The nanobody in this example covered a patch of helices and adjoining loops on the dUTPase of Apilactobacillus, a surface where hydrophobic side chains lay among polar and charged ones.

Target sequence: MFNFEEMLKKSVADFRLSEQKSNFAVNKNNRLQKAYINLDISLSRLAKDSKRFSILSNSNMNIDITNYKNTMIKDFTESMNLFFLVANLKNWNHLIIISDDEQNKLFKNKADKEFSNVYLVIKKMMINSFFNHSEKDFTYAWKIFNKFGIVDMNLSIDDISKEFFNKN

Starting binder sequence: EVQLVESGGGLVQPGGSLTLSCAASGFTLSFSVMAWYRQAPGKKRELVAAILQYFLVLYMDSVKGRFTISRDNAKNSVYLQMNSLRAEDTAVYYCARVKDLKFEQLSWGQGTLVTVSS

The two are predicted to dock like this:
């Protein structure tokens, strides 16, 4: 299971350090909006690099297993960090922490036949949480995002956790 | 209940071709992650190719461009087309149903021997 409490502690520490070194807070206006835009970008990158939504190309036939796995883990982890950033800026950190029992139930769900619908629902709920200031929509987006990665995209919890806690 | 039966192995000369088949029963193939592994004498078993949900196929680097994994859901079968075979491809080949991209095996077949030799 994910240790979201420890992941969140690391993410908050990393963001504080980044604020000291960068001009992320130079324009304090729009910090939240910029965090949501970057989360949106990261989710789109995950979808693109997954190779599962391609319309026009069969060039995906010769994909290296190791490179694919590493790219998916990296992209998923980037999106996780941006969910943590949004949660921290909204004082929604408590919404990130999903209990081990609830994670177990969530990850026992069958893979969704409508893979594309799952992705679009994540985007919809994430964007709604911005416009409506909705804790429920944010929590729903976060839960479906984790199910999407682990169940629908077959990512490993251990590999994500290892990548997340690697320092760079 | 769950069974995976490999076939199609044999002796082939370098540069030759073989098609391995894996007949599956006891589960629905179309929503499973399926893989081919191989084990050469005295070596650890290694992942060769995988077919994920939604037609995504992945290969180890040494077989890219030479091997093709495919799935026929109507026949509940997985295939490995092996072209341009080399001596280092000599191994027992196993079909497996796997859990995720960590490729932890849920089910194994008995294996089929492929020998590439002059």
């Amino acid at each position: 299971m994910f240790n979201f409490e420890e992941m969140l502690k690391k993410s908050v520490a990393d963001f504080r350090l980044s604020e000291q070194k960068s001009n992320f807070a130079v324009n304090k206006n729009n910090r939240l909006q910029k965090a949501y835009i970057n989360l949106d970008i990261s989710l789109s990158r995950l979808a693109k690099d997954s190779k599962r939504f391609s319309i026009l190309s069969n060039s995906n036939m010769n994909i290296d297993i190791t490179n694919y796995k590493n790219t998916m883990i990296k992209d998923f982890t980037e999106s996780m960090n941006l969910f943590f950033l949004v949660a921290n800026l909204k004082n929604w950190n408590h919404l990130i922490i999903i209990s081990d029992d609830e994670q177990n139930k969530l990850f026992k769900n069958k893979a969704d036949k409508e893979f594309s619908n799952v992705y679009l629902v994540i985007k919809k709920m994430m964007i709604n949480s911005f416009f409506n200031h909705s804790e429920k929509d944010f929590t729903y987006a976060w839960k479906i995002f984790n199910k999407f990665g682990i169940v629908d995209m077959n990512l490993s919890i251990d590999d994500i956790s290892k990548e997340f806690f690697n320092k760079n | 209940e769950v069974q995976l039966v490999e076939s199609g192995g044999g002796l082939v000369q370098p540069g030759g071709s073989l098609t391995l088949s894996c007949a599956a029963s006891g589960f629905t193939l179309s929503f499973s992650v399926m893989a081919w592994y191989r084990q050469a004498p005295g070596k650890k078993r290694e992942l060769v190719a995988a077919i994920l949900q939604y037609f995504l196929v992945l290969y180890m680097d040494s077989v890219k461009g030479r091997f093709t994994i495919s799935r026929d859901n109507a026949k509940n079968s997985v295939y490995l087309q092996m072209n341009s075979l080399r001596a280092e491809d000599t191994a027992v080949y196993y079909c497996a149903r796997v859990k995720d991209l960590k490729f932890e095996q849920l089910s194994w077949g008995q294996g089929t021997l492929v020998t590439v030799s002059s």

All structures and changes in binding described here were computed, and none was measured. Residues were numbered sequentially along each chain, not by an antibody scheme. Each design was made from the running best, initially the starting binder, and compared with it.

The first design carried K102Y in CDR3, where the lysine had rested against target S156 and formed a salt bridge with target D158. On this prediction, the mutation would make binding far weaker. The variant could not be placed reliably on the target. The lost charge pairing may have contributed, as may the difficulty of fitting an aromatic ring at this polar site.

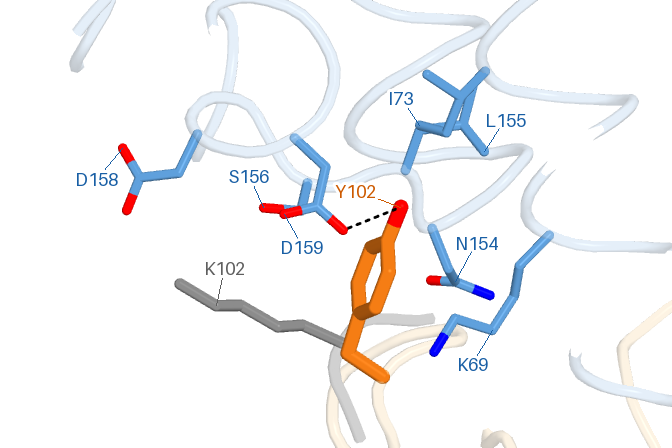
K102Y near target S156, D158 and D159, with the old side chain in gray, the new one in orange and target residues in blue. These views use one predicted model apiece and draw its polar contacts as dashes; only those that persist from model to model count as bonds in the text.

The next design combined L58V+L101D. In CDR2, L58 had nestled against target I63, I65 and Y68, while L101 in CDR3 had touched target Y68 and N154, sharing a backbone hydrogen bond with the latter. When assessed, the binder was predicted to underperform the running best by a wide margin. No dependable structure emerged. Both mutations removed hydrophobic surface near target Y68, a plausible cost that could not be assigned to either alone.

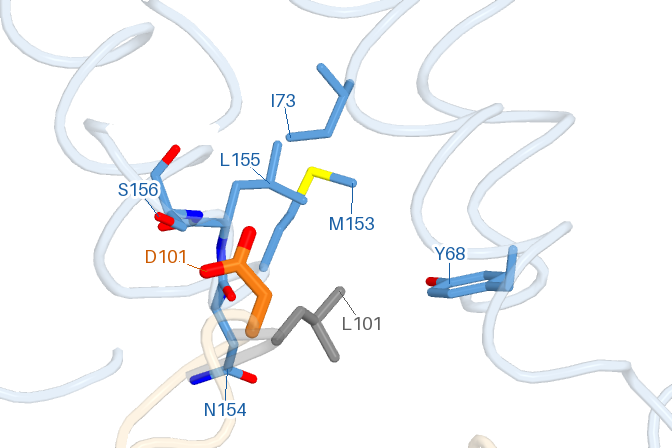
L101D laid onto the earlier design's pose, near target Y68, M153 and N154.

D100S changed a CDR3 aspartate that had lain against target N154. In the model, this rendered the binder less potent at binding the target. The serine's position was uncertain, so contacts did not explain the loss, although the acidic group may have suited the basic residues of this surface.

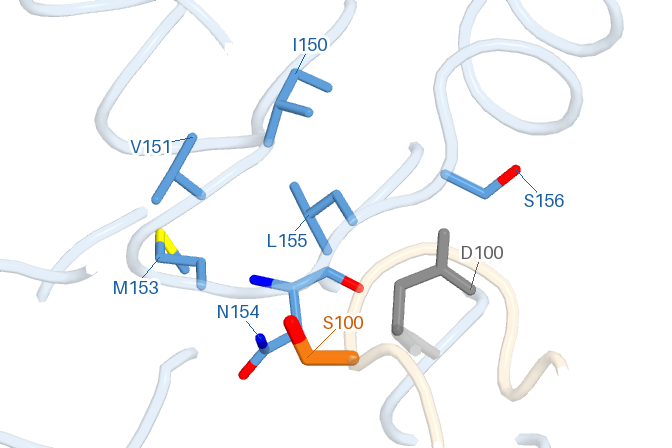
D100S laid onto the earlier design's pose, beside target N154, L155 and S156.

L52Y+L58V altered two CDR2 leucines. L52 had only grazed target R52, Y68 and N154, whereas L58 had sat against target I63, I65 and Y68. The resulting complex was predicted to be far looser than with the running best, and its arrangement was unresolved. L58V had now appeared in two poor designs, but crowding by the tyrosine was also possible.

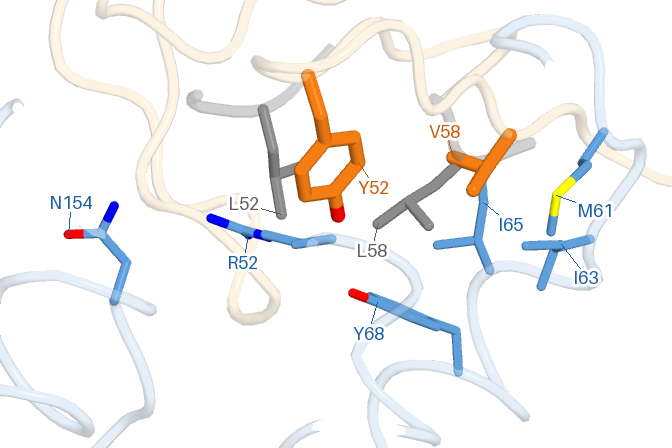
L52Y+L58V with target R52, I63, I65 and Y68.

L101H replaced, on its own, the CDR3 leucine that had met target Y68 and N154. Carrying this mutation, the modelled complex appeared much less stable than the running best. No trustworthy contacts could be read for histidine. Its flat, polar ring was probably a poor substitute for an aliphatic side chain beside target Y68, a reading also consistent with the earlier aspartate.

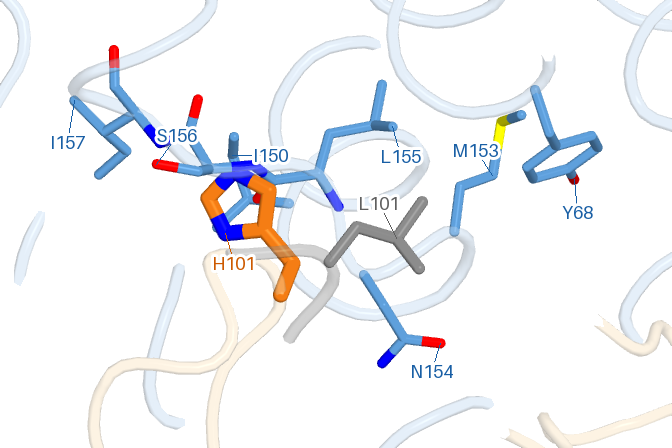
L101H laid onto the earlier design's pose, near target Y68, M153 and N154.

In Y54F+L58I, the leucine beside target I63, I65 and Y68 changed along with a CDR2 tyrosine that had touched target F115 and hydrogen-bonded to the backbone of target D112. The prediction was that the pair would greatly weaken binding. The variant had no well-defined placement. Phenylalanine lacked the hydroxyl and isoleucine had a different shape, and either could have mattered.

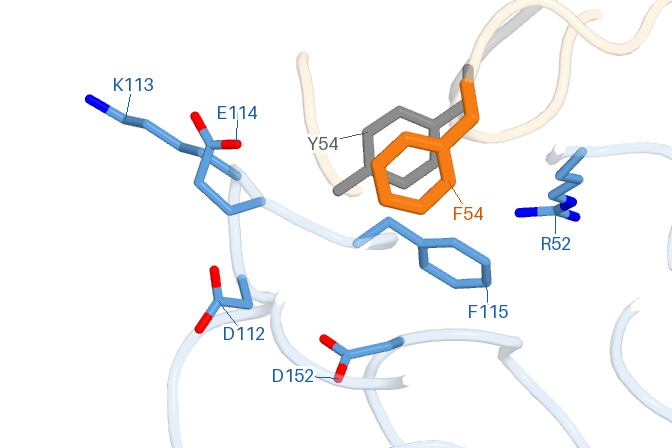
Y54F beside target D112, K113 and F115.

Y59R changed a CDR2 residue whose ring had leaned on target N62 and whose backbone had paired with those of target I63 and I65. By computation, the binder performed about like the running best, and the mutation was not kept. Arginine preserved the backbone pairing, hydrogen-bonded to target N62 and formed a salt bridge with target D64. Other gains included a salt bridge from binder D100 to target R52, but binder Y54 lost its bond to target D112 and binder L101 left target N154. Gains and losses may have cancelled.

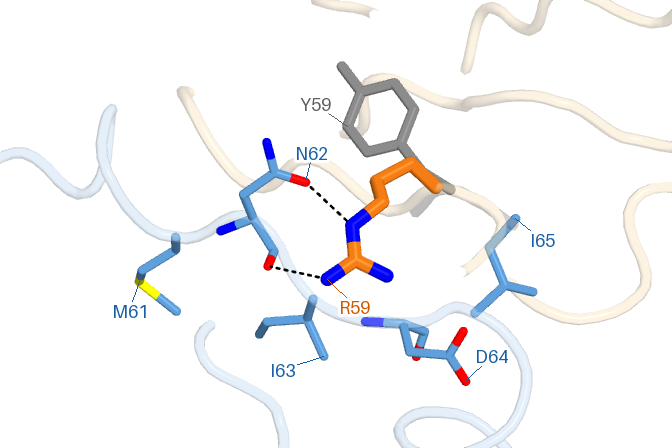
Y59R alongside target N62, I63, D64 and I65.

L58I alone altered the side chain that had fitted against target I63, I65 and Y68. It rendered the binder far less potent in predicted binding. Although no reliable structure resulted, the design showed that this mutation sufficed for a large loss. Isoleucine and valine both branch next to the backbone, so the site probably required the shape of leucine as well as its hydrophobicity.

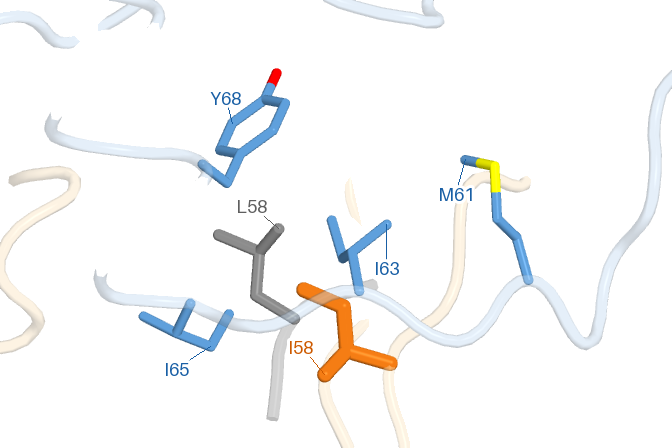
L58I among target I63, I65 and Y68.

K102T returned to the CDR3 lysine that had contacted target S156 and paired with target D158. The computed complex was likely much looser than with the running best. Its geometry remained uncertain. Threonine gave up the charge, and its branched side chain may also have strained the loop next to binder L101.

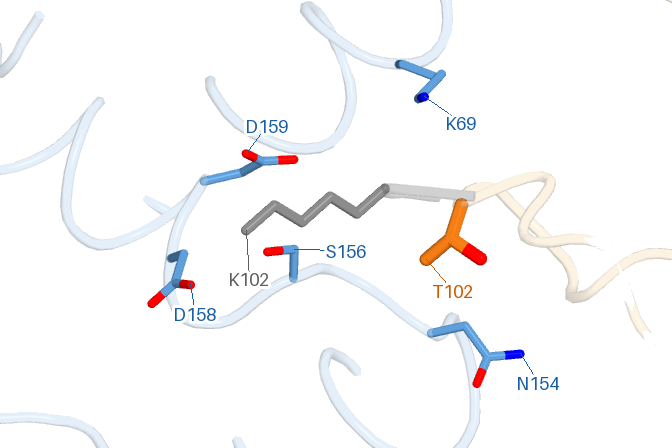
K102T near target K69, S156 and D158.

V57P replaced a CDR2 valine that had touched target M61. With proline, the modelled complex appeared far more stable, and this design became the running best. Proline lay against target N58 and S59. Binder L52 settled onto target Y68 and the backbone of binder L101 gained a hydrogen bond to target K69, although binder Y54 lost its bond to target D112. By restricting the backbone, proline may have held CDR2 in a shape that seated its neighbours better.

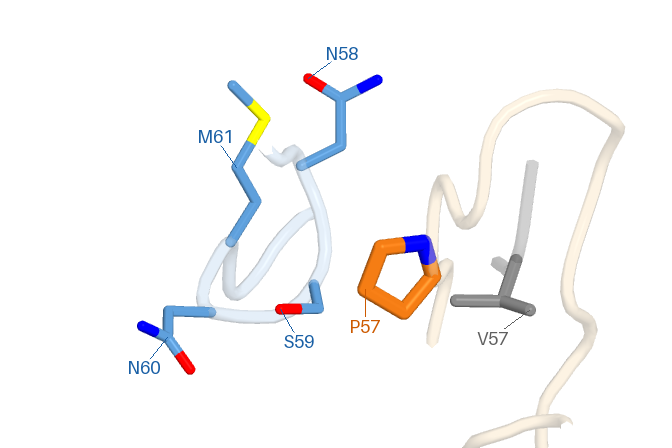
V57P with target N58, S59 and M61.

On this background, Q53H+L56Y changed two more CDR2 residues. Q53 had scarcely reached target R52, while L56 had pressed against target K51, N58 and Y68. On this prediction, the pair would make binding much weaker. The model gave no credible placement. Tyrosine may have been too large for the leucine's space, but an effect of histidine could not be excluded.

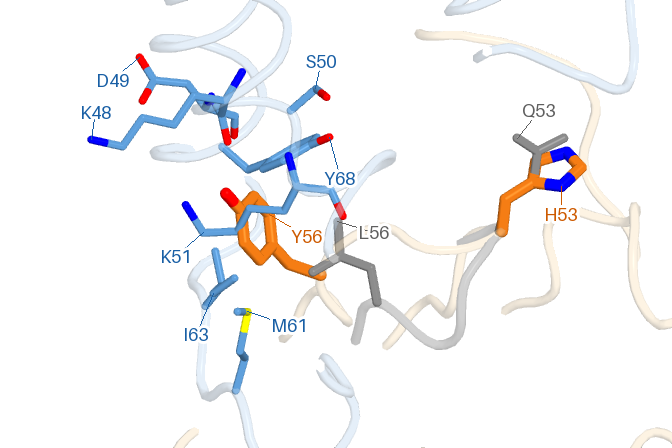
Q53H+L56Y laid onto the earlier design's pose, near target K51, I63 and Y68.

Q53T changed only the glutamine that had brushed target R52. On assessment, the binder was predicted to perform like the running best, which stayed in place. Threonine made the same marginal contact, suggesting that this side chain contributed little here.

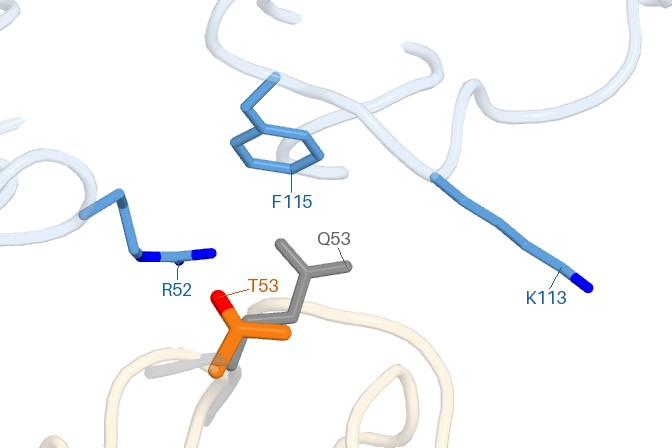
Q53T near target R52, K113 and F115.

L56Q changed only the leucine lying against target K51, N58 and Y68. This left the binder with a far lower expected potency of binding. The new contacts could not be established. Since glutamine is close to leucine in size but polar, and the earlier tyrosine was bulkier, the site seemed to prefer a medium-sized hydrophobic residue.

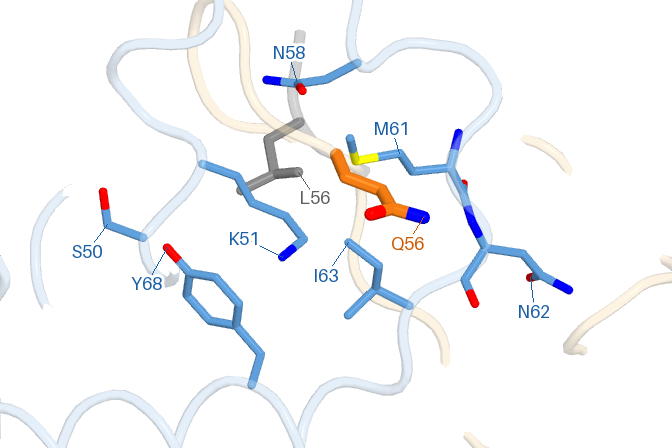
L56Q laid onto the earlier design's pose, among target K51, N58 and Y68.

K99N replaced a CDR3 lysine that had made only glancing contact with target N154. The complex bearing it was predicted to be far looser than with the running best. Asparagine had no consistent partner on the target, and contacts did not account for so large a loss. The lysine may have supported the conformation of CDR3.

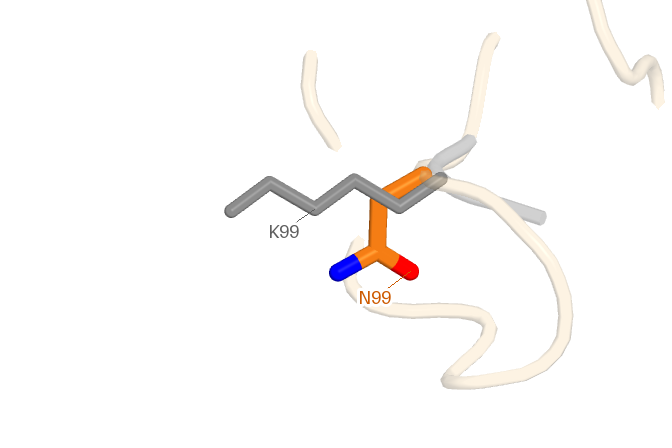
K99N with the old binder laid onto the new pose and no target residue close enough to draw.

F55D replaced a CDR2 phenylalanine that had skimmed target N58 and S59. Carrying aspartate, the computed complex appeared more stable, and V57P+F55D became the running best. The aspartate made no lasting contact with the target, though binder D100 gained one with target S156. A charged group probably suited this apparently exposed position better than a little-used aromatic ring.

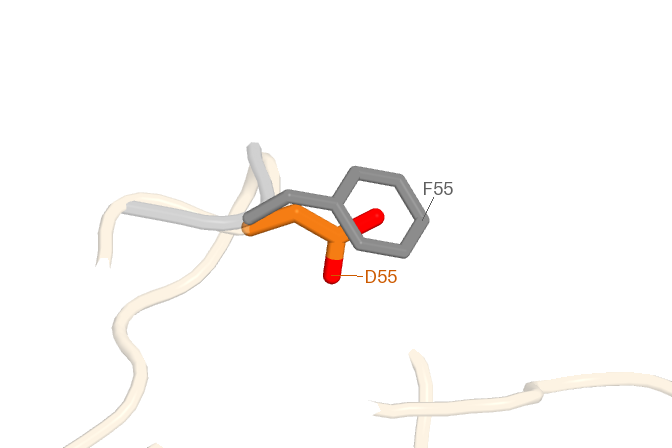
F55D with the old binder laid onto the new pose and no target residue within drawing range.

F31E changed a CDR1 phenylalanine at the fringe of target K110 and K113. On this prediction, it would make binding essentially no different, and the running best stood. Despite the nearby lysines, glutamate found no steady partner, so little seemed to be lost or gained.

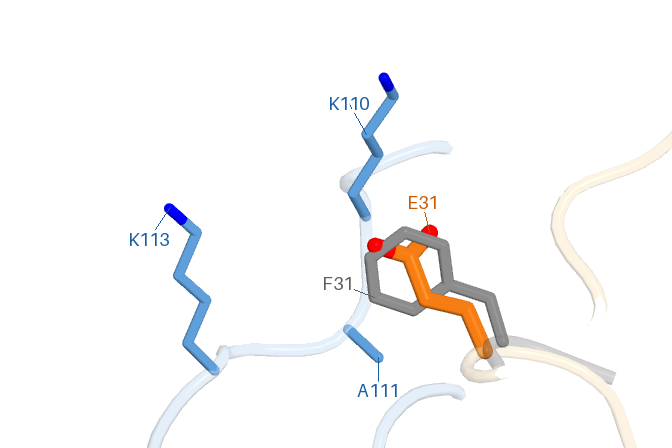
F31E near target K110, A111 and K113.

Q53T was then made on V57P+F55D, in which the glutamine's backbone had hydrogen-bonded to target R52. The binder again performed like the running best in the model, and the mutation was not retained. Threonine kept that bond, added hydrogen bonds to target N154 and the backbone of target D152, and rested against target N154. Binder G65 lost a backbone hydrogen bond to target N62. The new polar contacts may only have repaid that loss and the cost of displacing water.

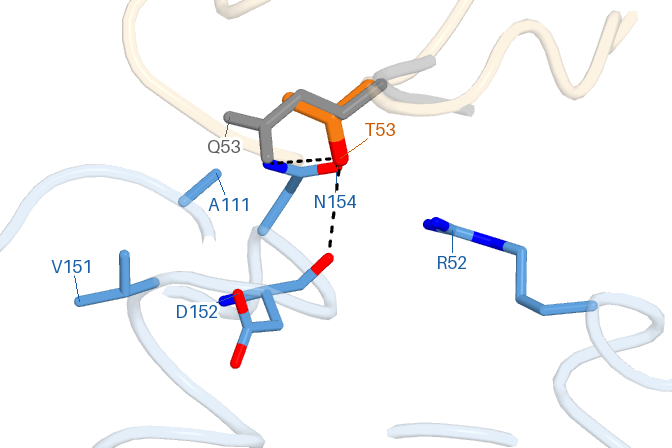
Q53T with target R52, D152 and N154.

F31E+K102S changed the phenylalanine bordering target K110 and K113 together with the lysine that had touched target S156 and paired with target D158. The mutations rendered the binder more potent in predicted binding, and both were kept. E31 now formed a salt bridge with target K110, while S102 only brushed target K69, S156 and D159, and binder L56 lost contact with target K51. The salt bridge to target D158 was thus dispensable in this setting. Small, unbranched serine may have fitted where tyrosine and threonine had not. However, K102S was never made alone and the background had changed, so neither mutation could take sole credit.

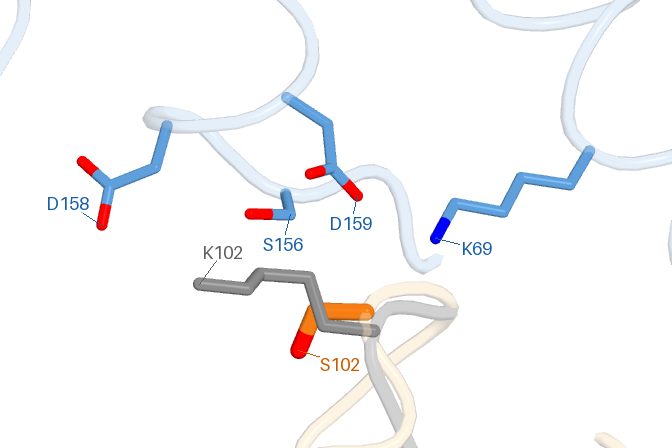
K102S near target K69, S156, D158 and D159.

The best design overall was F31E+F55D+V57P+K102S, predicted to bind far better than the starting binder through a confidently modelled interface.

Its sequence: EVQLVESGGGLVQPGGSLTLSCAASGFTLSESVMAWYRQAPGKKRELVAAILQYDLPLYMDSVKGRFTISRDNAKNSVYLQMNSLRAEDTAVYYCARVKDLSFEQLSWGQGTLVTVSS

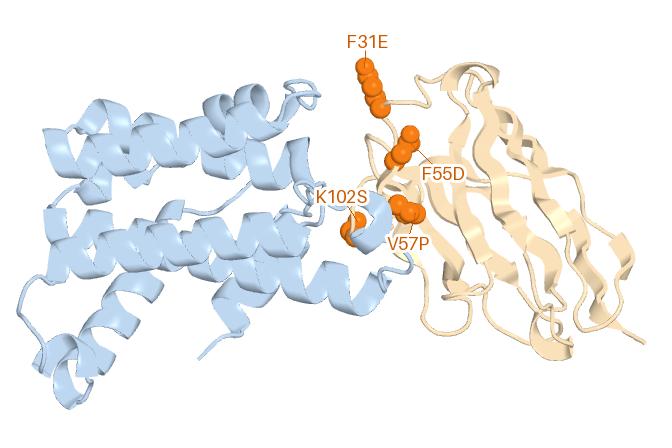
The whole final complex, with the target in pale blue, the binder in pale orange and side chains differing from the start as orange spheres.

The predictions favored a closely fitted hydrophobic core over target I63, I65 and Y68, carried by binder L56, L58 and L101 and flanked by L47, L52 and F103. Backbone hydrogen bonds tied binder Y59 to target I63 and I65, and binder L101 to target N154. Around this core, they favored a binder with proline at 57, aspartate at 55, K99 and D100 retained, and glutamate at 31 facing target K110 in combination with serine at 102. They disfavored polar replacements at binder positions 56 and 101, branching next to the backbone at 58, and tyrosine or threonine at 102. Extra polar contacts from binder positions 53 and 59 brought no predicted advantage.